# Designing a minibinder against a Rhodobacterales glutathione peroxidase

How does a small helical protein hold on to a surface made mostly of loops? This site on glutathione peroxidase from Rhodobacterales mixes exposed backbone, charged side chains and nonpolar patches. A binder has to cover the nonpolar parts while compensating any polar group that it shields from water.

Target sequence: MTAAAAATGERNGQMPHVTLNSIDGGEIDLGDYAGKPILLVNTASLCAFTPQFAGLQDLWDAYRSDGLMVLAVPSDDFRQELENEEAVRDYCAMHFGIDMPMTAITPVLGEGAHPLYLWLAGEGVVPKWNFHKVLIDRDGRVITDWPSAVQPMSPMITEAVEGALGG

Starting binder, 64 residues: QEERLRVMEKFDAFIKKKFDGSTEKFVAYEYENEDTAMENLWKEFVKESGSEKALELYKEIFLP

Computed backbone of the complex, before any changes:
């Protein structure tokens, strides 16, 4: 890594423009969200925190027109996910009626993690359980993260989201 | 699959009992214990339940 690259942002690095598979069978290209803050949440369908899907949808509904992206990333790394994407999609549609963007089941821990989560680990952010939340700013830099029990519509999150949107 | 899910349900119930159903207490616990919060709760759950399957899942999740 050159000194110029380090000075331009790799020291407090920017989110890479990688793709994830969509729960619906296509791709989600993070480059399409350049300039938008992102609330990134690793999820699991059979977790006691799944009522938080309603709060995540409320957050999505409240801020999407202002430019917020809410991205749910299902994962079985904490052993509480369903067997496949069809099952996850059907479960989420049946129980929560959510329409926020959602990826396919994705590894989020360790050396086998998706490149997005490898980048987060390099920034010092590793999901500690299901429903860990990460806020990434308009420039692709991590602002902060919150552990599983912090509710999506809590002031801790909504105030940070509003700050990321408008400053 | 069914046994794994049953153990996970018991873990979730253990958490609810430990924090008296209080989200605020759980949030405080997570901030106090930081990176080790969920691992410590799982260790306690394994000890209290005596479940061999819970021990297997602990190893899969935290000791891969």
């Amino acid at each position: 890594m050159t000194a110029a690259a380090a000075a331009t942002g790799e020291r407090n690095g920017q989110m890479p423009h990688v793709t994830l598979n969509s729960i619906d069978g296509g791709e989600i290209d993070l480059g399409d969200y350049a300039g938008k803050p992102i609330l990134l949440v690793n999820t699991a369908s059979l977790c006691a925190f799944t009522p938080q899907f309603a709060g995540l949808q409320d957050l999505w509904d409240a801020y999407r027109s202002d430019g917020l992206m809410v991205l749910a990333v299902p994962s079985d790394d904490f052993r509480q996910e369903l067997e496949n994407e069809e099952a996850v999609r059907d479960y989420c549609a049946m129980h929560f009626g959510i329409d926020m963007p959602m990826t396919a089941i994705t590894p989020v821990l360790g050396e086998g993690a998706h490149p997005l989560y490898l980048w987060l680990a390099g920034e010092g952010v590793v999901p500690k359980w299901n429903f860990h939340k990460v806020l990434i700013d308009r420039d692709g830099r991590v602002i902060t993260d919150w552990p599983s029990a912090v509710q999506p519509m809590s002031p801790m999150i909504t105030e940070a989201v509003e700050g990321a949107l408008g400053g | 699959q069914e046994e794994r899910l049953r153990v996970m349900e018991k873990f979730d119930a253990f958490i609810k009992k430990k924090f008296d159903g209080s989200t605020e207490k759980f949030v405080a616990y997570e901030y106090e214990n930081e990176d080790t919060a969920m691992e410590n709760l799982w260790k306690e759950f394994v000890k209290e339940s005596g479940s061999e399957k819970a021990l297997e899942l602990y190893k899969e999740i935290f000791l891969p």

All structures and binding outcomes here are predictions from a modeled interface, not measurements. Each candidate is a single binder mutation made on the best design so far and compared with it.

1. What follows from E30V, in the binder's second helix? Predicted binding is greatly reduced. Glu30 lies against the target's Pro147 and Ser148 and hydrogen-bonds to the backbone of Ser148 and Ala149. A valine side chain cannot accept hydrogen bonds, which probably explains the loss, although the variant has no reliable bound model to inspect. Glu30 stays.

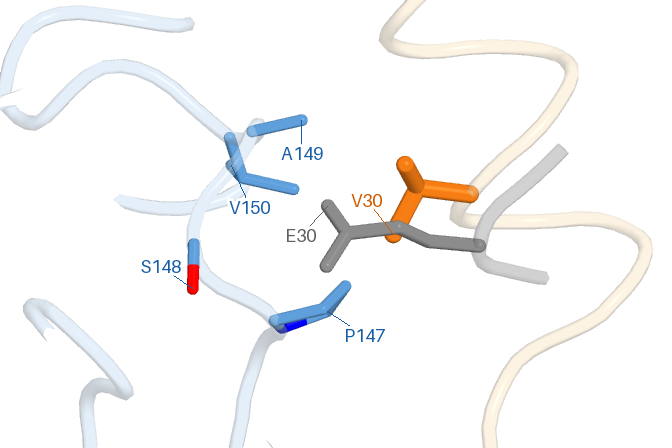
E30V beside target Pro147, Ser148, Ala149 and Val150, with the old side chain in gray, the new one in orange and target residues in blue. Dashes in these pictures mark polar contacts in a single prediction; only those that persist from model to model count as bonds in the text.

2. How does E30I, a larger nonpolar replacement, compare with the starting design? It underperforms in silico by a wide margin and is set aside. Its placement on the target is uncertain, but the extra carbon apparently cannot make up for glutamate's hydrogen bonds to the target loop.

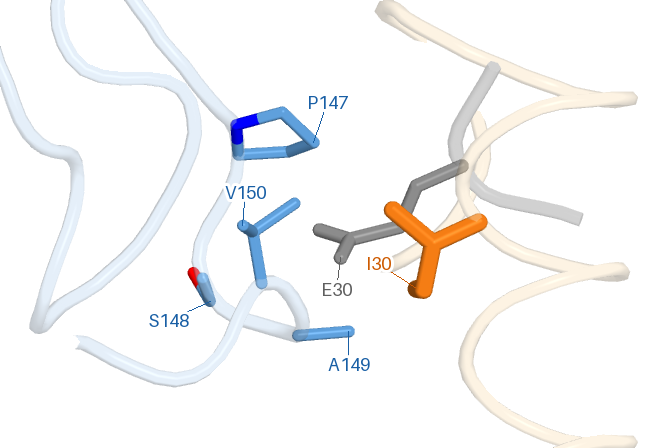
E30I next to the target segment from Pro147 to Val150.

3. What does D12I do in the first helix? It is expected to reduce affinity and is not kept. The binder's Asp12 rests on target Ala48 and hydrogen-bonds to its backbone and to Gln80. No dependable pose emerges for the variant, but isoleucine would presumably leave those polar groups without a partner.

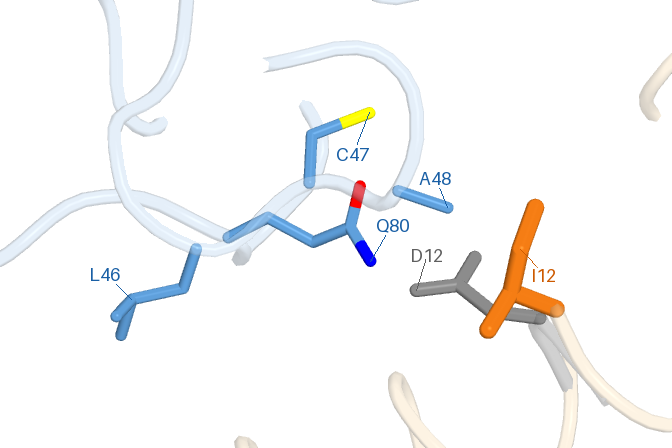
D12I, with the variant laid onto the earlier design's pose, near target Leu46, Cys47, Ala48 and Gln80.

4. And D12Q, which puts a polar amide there? This mutation is also predicted to be deleterious, and the bound arrangement is again unresolved. Glutamine can form hydrogen bonds, but it is one carbon longer than aspartate and may overshoot the target's Ala48 and Gln80. The starting design stands.

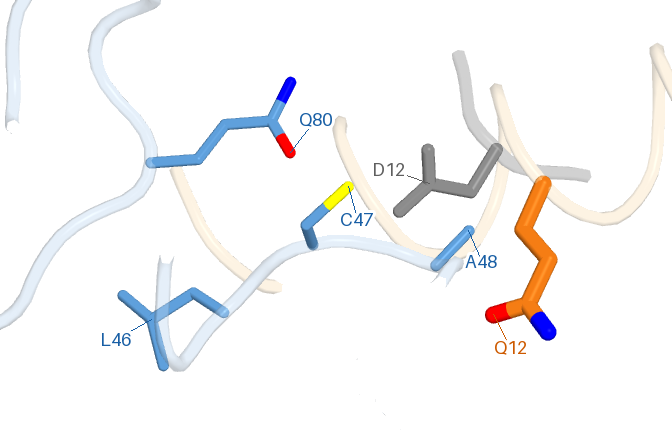
D12Q with target Leu46, Cys47, Ala48 and Gln80.

5. What happens when E30D keeps the charge and shortens the side chain? Predicted binding falls sharply, so glutamate is retained. There is no trustworthy pose to examine, but aspartate plausibly stops short of the backbone of target Ser148 and Ala149. Negative charge alone appears insufficient.

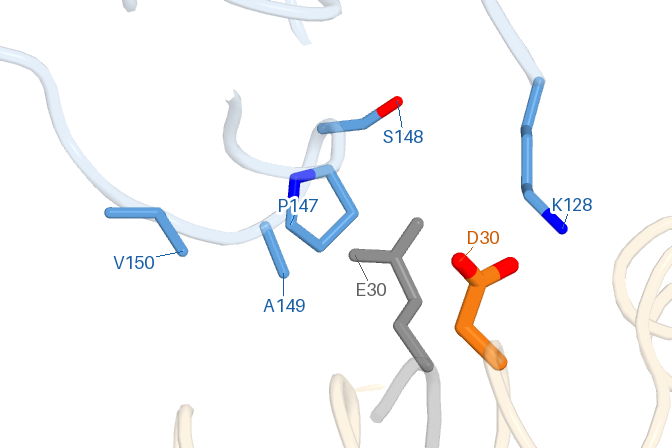
E30D with target Lys128 and the segment from Pro147 to Val150.

6. How does the long, flexible side chain of E30M fare? It is predicted to be strongly deleterious and is discarded, with no convincing placement on the target. Methionine has roughly glutamate's reach without its carboxylate. Together, the replacements at position 30 suggest that the target's backbone calls for both a strong hydrogen-bond acceptor and the length to deliver it.

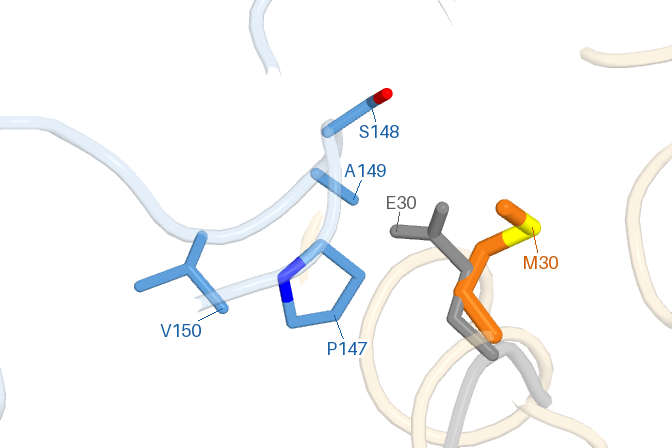
E30M, with the variant laid onto the earlier design's pose, beside target Pro147 to Val150.

7. What is the effect of F62W, in the fourth helix? Predicted binding is essentially unchanged. The binder's Phe62 sits against target Trp129, and tryptophan does the same. The larger ring finds no additional partner, and phenylalanine stays.

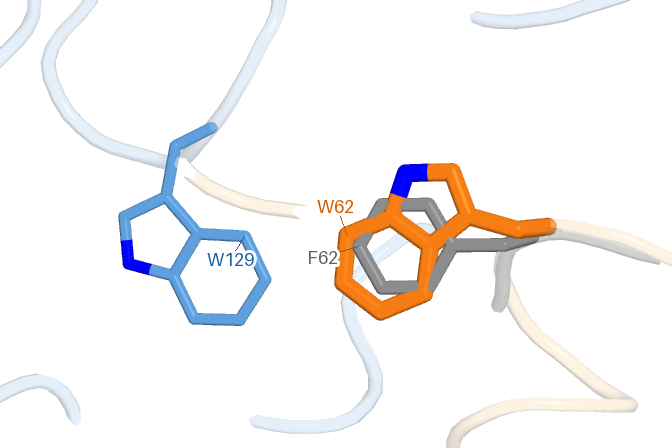
F62W beside target Trp129.

8. What does M8N bring to the first helix? It is expected to enhance affinity. Met8 simply leans on the target's Arg79 and Gln80, whereas Asn8 stays against Gln80 and hydrogen-bonds both to it and to the backbone of Arg79. A compact amide, able to donate and accept hydrogen bonds, seems to suit this polar loop better than a thioether does. M8N is carried forward.

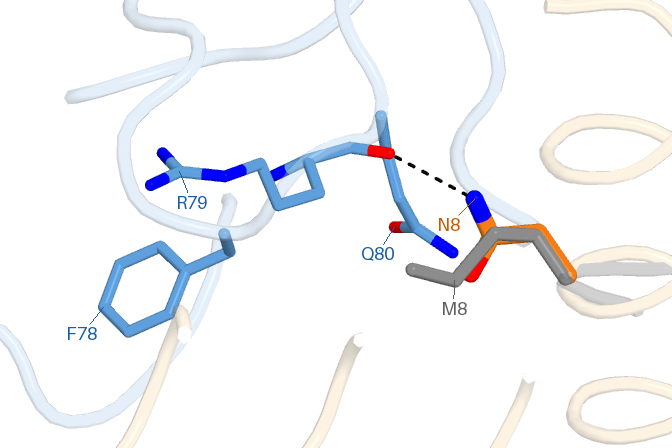
M8N with target Phe78, Arg79 and Gln80.

9. How does the design respond to I61K, in the fourth helix? Predicted binding is greatly reduced, and isoleucine is kept. Ile61 fits against target Phe78, Arg79 and Trp129; lysine keeps only Trp129 of these and touches Gln80. The binder's Arg4 also loses its salt bridge to target Asp76 and its contact with Arg79, although binder Asn8 gains a hydrogen bond to the target's Leu46 backbone. A likely reading is that replacing nonpolar packing with a positive charge near Arg79 unsettles this side of the interface.

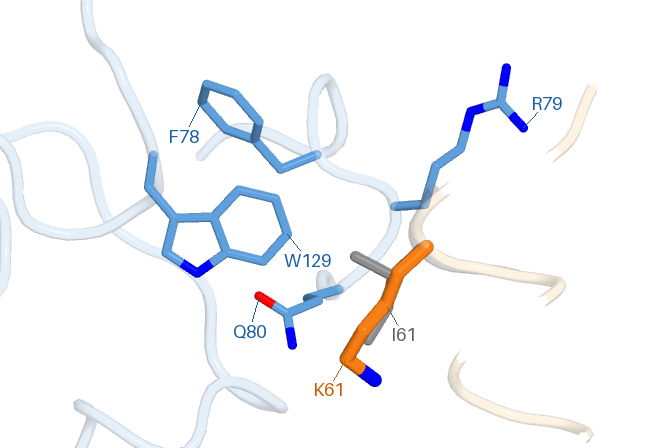
I61K, with the old binder laid onto the new pose, near target Phe78, Arg79, Gln80 and Trp129.

10. What comes of F26E, which trades a ring for an acid in the second helix? The mutation is predicted to be neutral. Like Phe26, glutamate lies against target Phe49 and Ala149, perhaps using the nonpolar carbons of its side chain. An aromatic ring seems unnecessary here, but with no clear gain the mutation is not adopted.

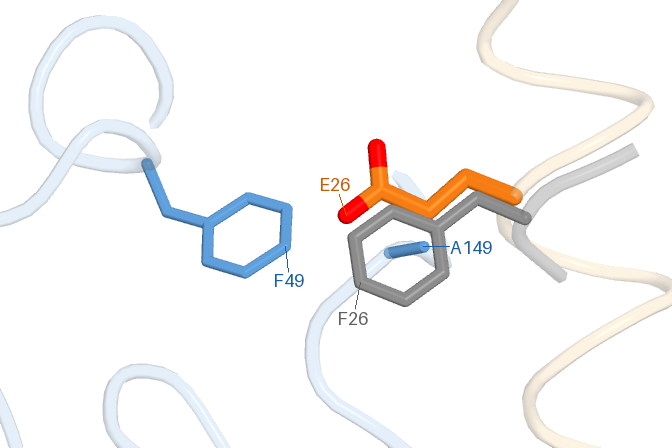
F26E beside target Phe49 and Ala149.

11. What about the shorter acid, F26D? It underperforms in silico and is dropped. Asp26 makes no lasting contact with the target, probably because it lacks the carbon surface to meet Phe49 and Ala149. Its neighbors change too: binder Thr23, Val27 and Glu30 lose their packing against target Gln151, Val150 and Pro147, respectively. Binder Glu24 now touches Gln151 and hydrogen-bonds to its backbone, which evidently does not compensate.

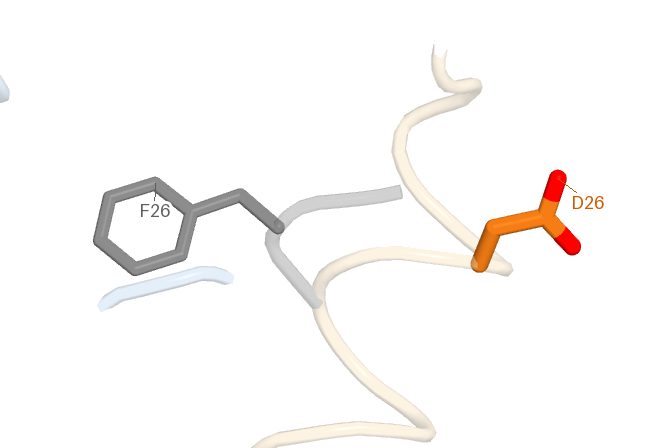
F26D, with the old binder laid onto the new pose and no target residue close enough to be drawn.

12. How does Y31E, further along the second helix, perform? It is expected to reduce affinity, so tyrosine remains. Tyr31 covers a nonpolar patch formed by target Pro147, Val150 and Met156. Glutamate does not settle against the target, and binder Glu30 loses its hydrogen bond to the target's Ser148 backbone. The ring may both bury the patch and steady its neighbor.

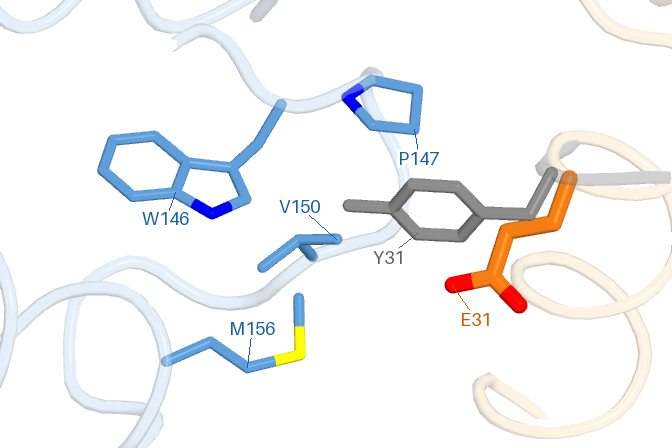
Y31E with target Trp146, Pro147, Val150 and Met156.

13. What happens when D12N turns an acid into an amide of similar size? Predicted binding is improved. Asn12 keeps aspartate's packing and backbone hydrogen bond at target Ala48 and adds a hydrogen bond to the backbone of Leu46, while binder Tyr31 loses touch with target Met156. Unlike a carboxylate, the amide can donate to a backbone carbonyl. Given the glutamine result, the benefit probably depends on having that donor on a short side chain. D12N joins M8N.

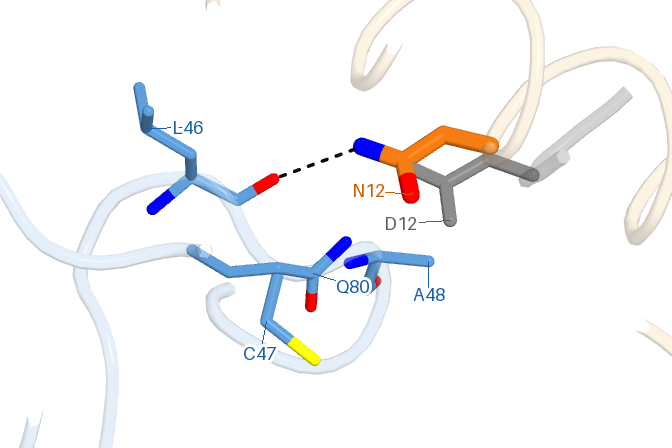
D12N with target Leu46, Cys47, Ala48 and Gln80.

14. Where does the branched aliphatic side chain of F26I rank? It outperforms the best design so far in silico and is carried forward. Ile26 meets the same target residues as phenylalanine, Phe49 and Ala149, so the contacts alone do not explain the gain. Its compact nonpolar shape may fit between them more closely than the ring or either acid.

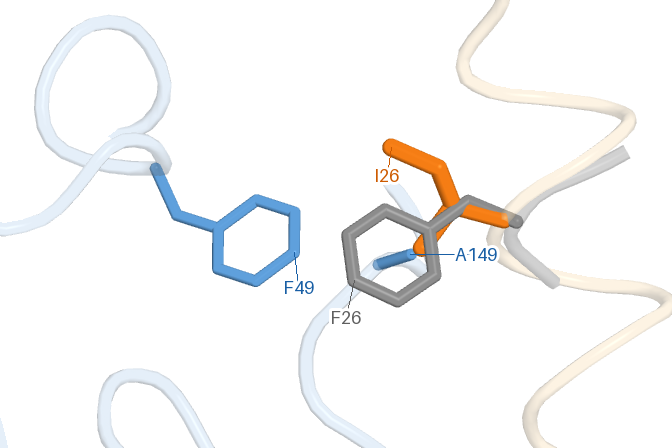
F26I beside target Phe49 and Ala149.

15. What does N8H do by replacing an amide with an imidazole ring? It is predicted to be strongly deleterious. Yet His8 still hydrogen-bonds to target Gln80 and the Arg79 backbone, and it lies against both residues, so the contacts do not account for the drop. One possibility is that the rigid ring is harder to accommodate than small asparagine or flexible methionine. Asn8 stays.

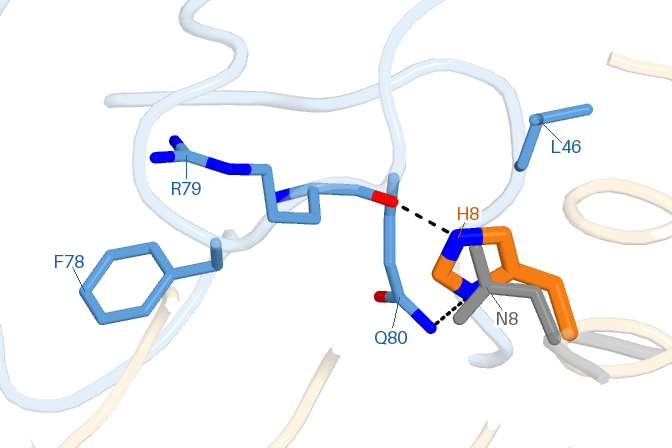
N8H with target Leu46, Phe78, Arg79 and Gln80.

16. How does D35N, in a binder loop, affect the design? Predicted binding is about the same. Asp35 forms a salt bridge with target Lys128, and asparagine substitutes a hydrogen bond while staying against the lysine. A neutral polar partner seems to serve about as well as a charged one. Aspartate is retained.

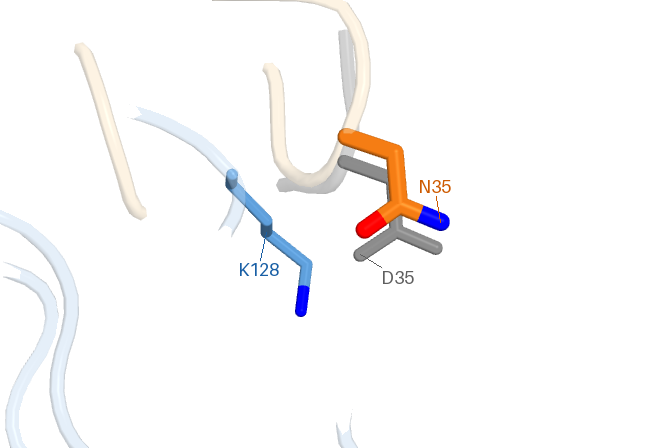
D35N beside target Lys128.

17. What results from N12D, now that Ile26 is present? Restoring the acid is expected to reduce affinity. In the best design so far, Asn12 hydrogen-bonds to the target's Leu46 backbone and Gln80 and rests on Ala48; aspartate keeps only the Ala48 packing. This agrees with the earlier comparison and supports a role for the amide donor. Asn12 is kept.

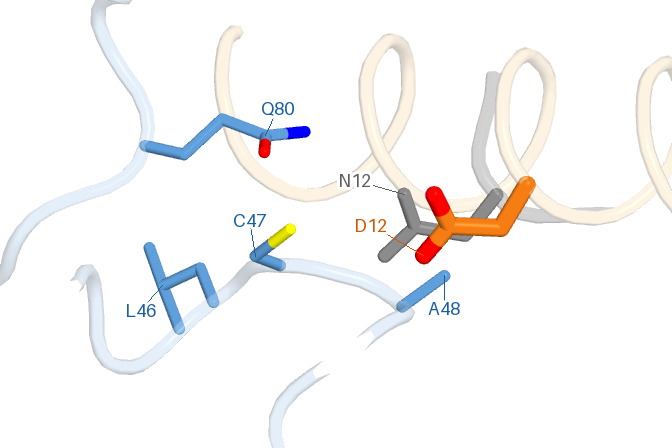
N12D with target Leu46, Cys47, Ala48 and Gln80.

18. What does the charge reversal E9K do in the first helix? It is predicted to be neutral and is not adopted. Although position 9 is next to the binder's Asn8, neither glutamate nor lysine engages the target consistently, which probably explains the tolerance.

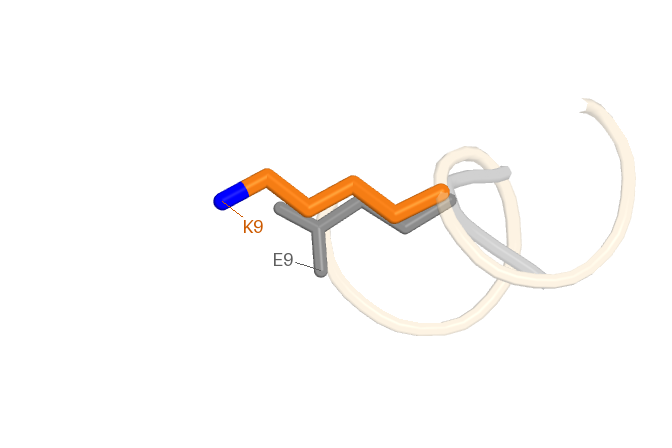
E9K, with no target residue close enough to be drawn.

19. How does Y31S fare, with a hydroxyl but no ring? Predicted binding is reduced, and Tyr31 stays. Serine gives up tyrosine's contacts with target Pro147, Val150 and Met156, the last of which is present again in the best design so far. Binder Phe11 and Val27 also separate from target Trp129 and Val150, respectively. As with glutamate at this position, removing the ring appears to uncover the patch and loosen other contacts.

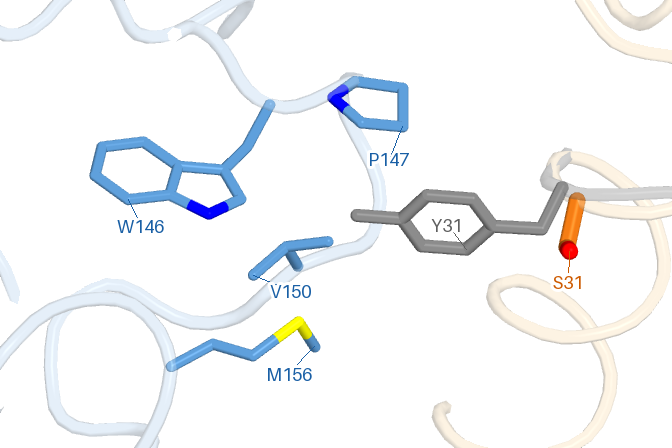
Y31S with target Trp146, Pro147, Val150 and Met156.

The best design overall is M8N+D12N+F26I. It far outperforms the starting design in silico, and its interface is modeled with confidence.

Final sequence: QEERLRVNEKFNAFIKKKFDGSTEKIVAYEYENEDTAMENLWKEFVKESGSEKALELYKEIFLP

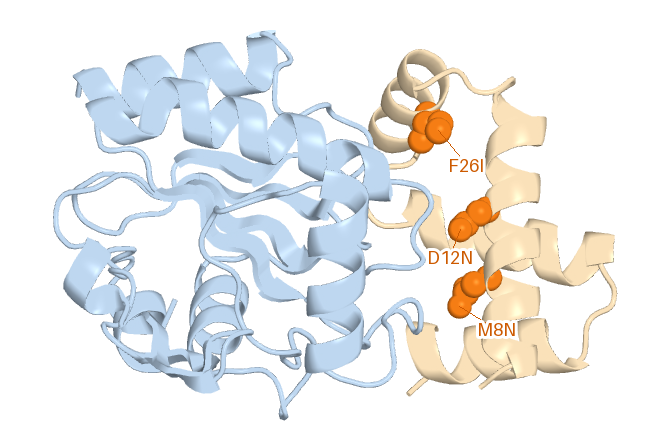
The whole final complex, with the target in pale blue, the binder in pale orange and the side chains that differ from the start as orange spheres.

Against this target, the predictions favor polar side chains of closely matched length wherever the binder meets loop backbone. Binder Glu30 reaches target Ser148 and Ala149, Asn8 pairs with target Arg79 and Gln80, and Asn12 with target Leu46 and Gln80. They disfavor a shorter acid or a nonpolar residue at position 30, methionine or histidine at 8, and aspartate, glutamine or isoleucine at 12.

On the nonpolar patches, the predictions favor binder Ile26 against target Phe49 and Ala149, Tyr31 over target Pro147, Val150 and Met156, and Ile61 against target Phe78, Arg79 and Trp129. That tryptophan also meets binder Phe11, Met38, Trp42 and Phe62, while binder Arg4 and Glu60 form salt bridges with target Asp76 and Arg79; of these binder residues, only Phe62 is varied here. Lysine at binder position 61, aspartate at 26, and glutamate or serine at 31 are best avoided in the models, whereas tryptophan at 62, glutamate at 26, asparagine at 35 and lysine at 9 leave predicted binding about the same.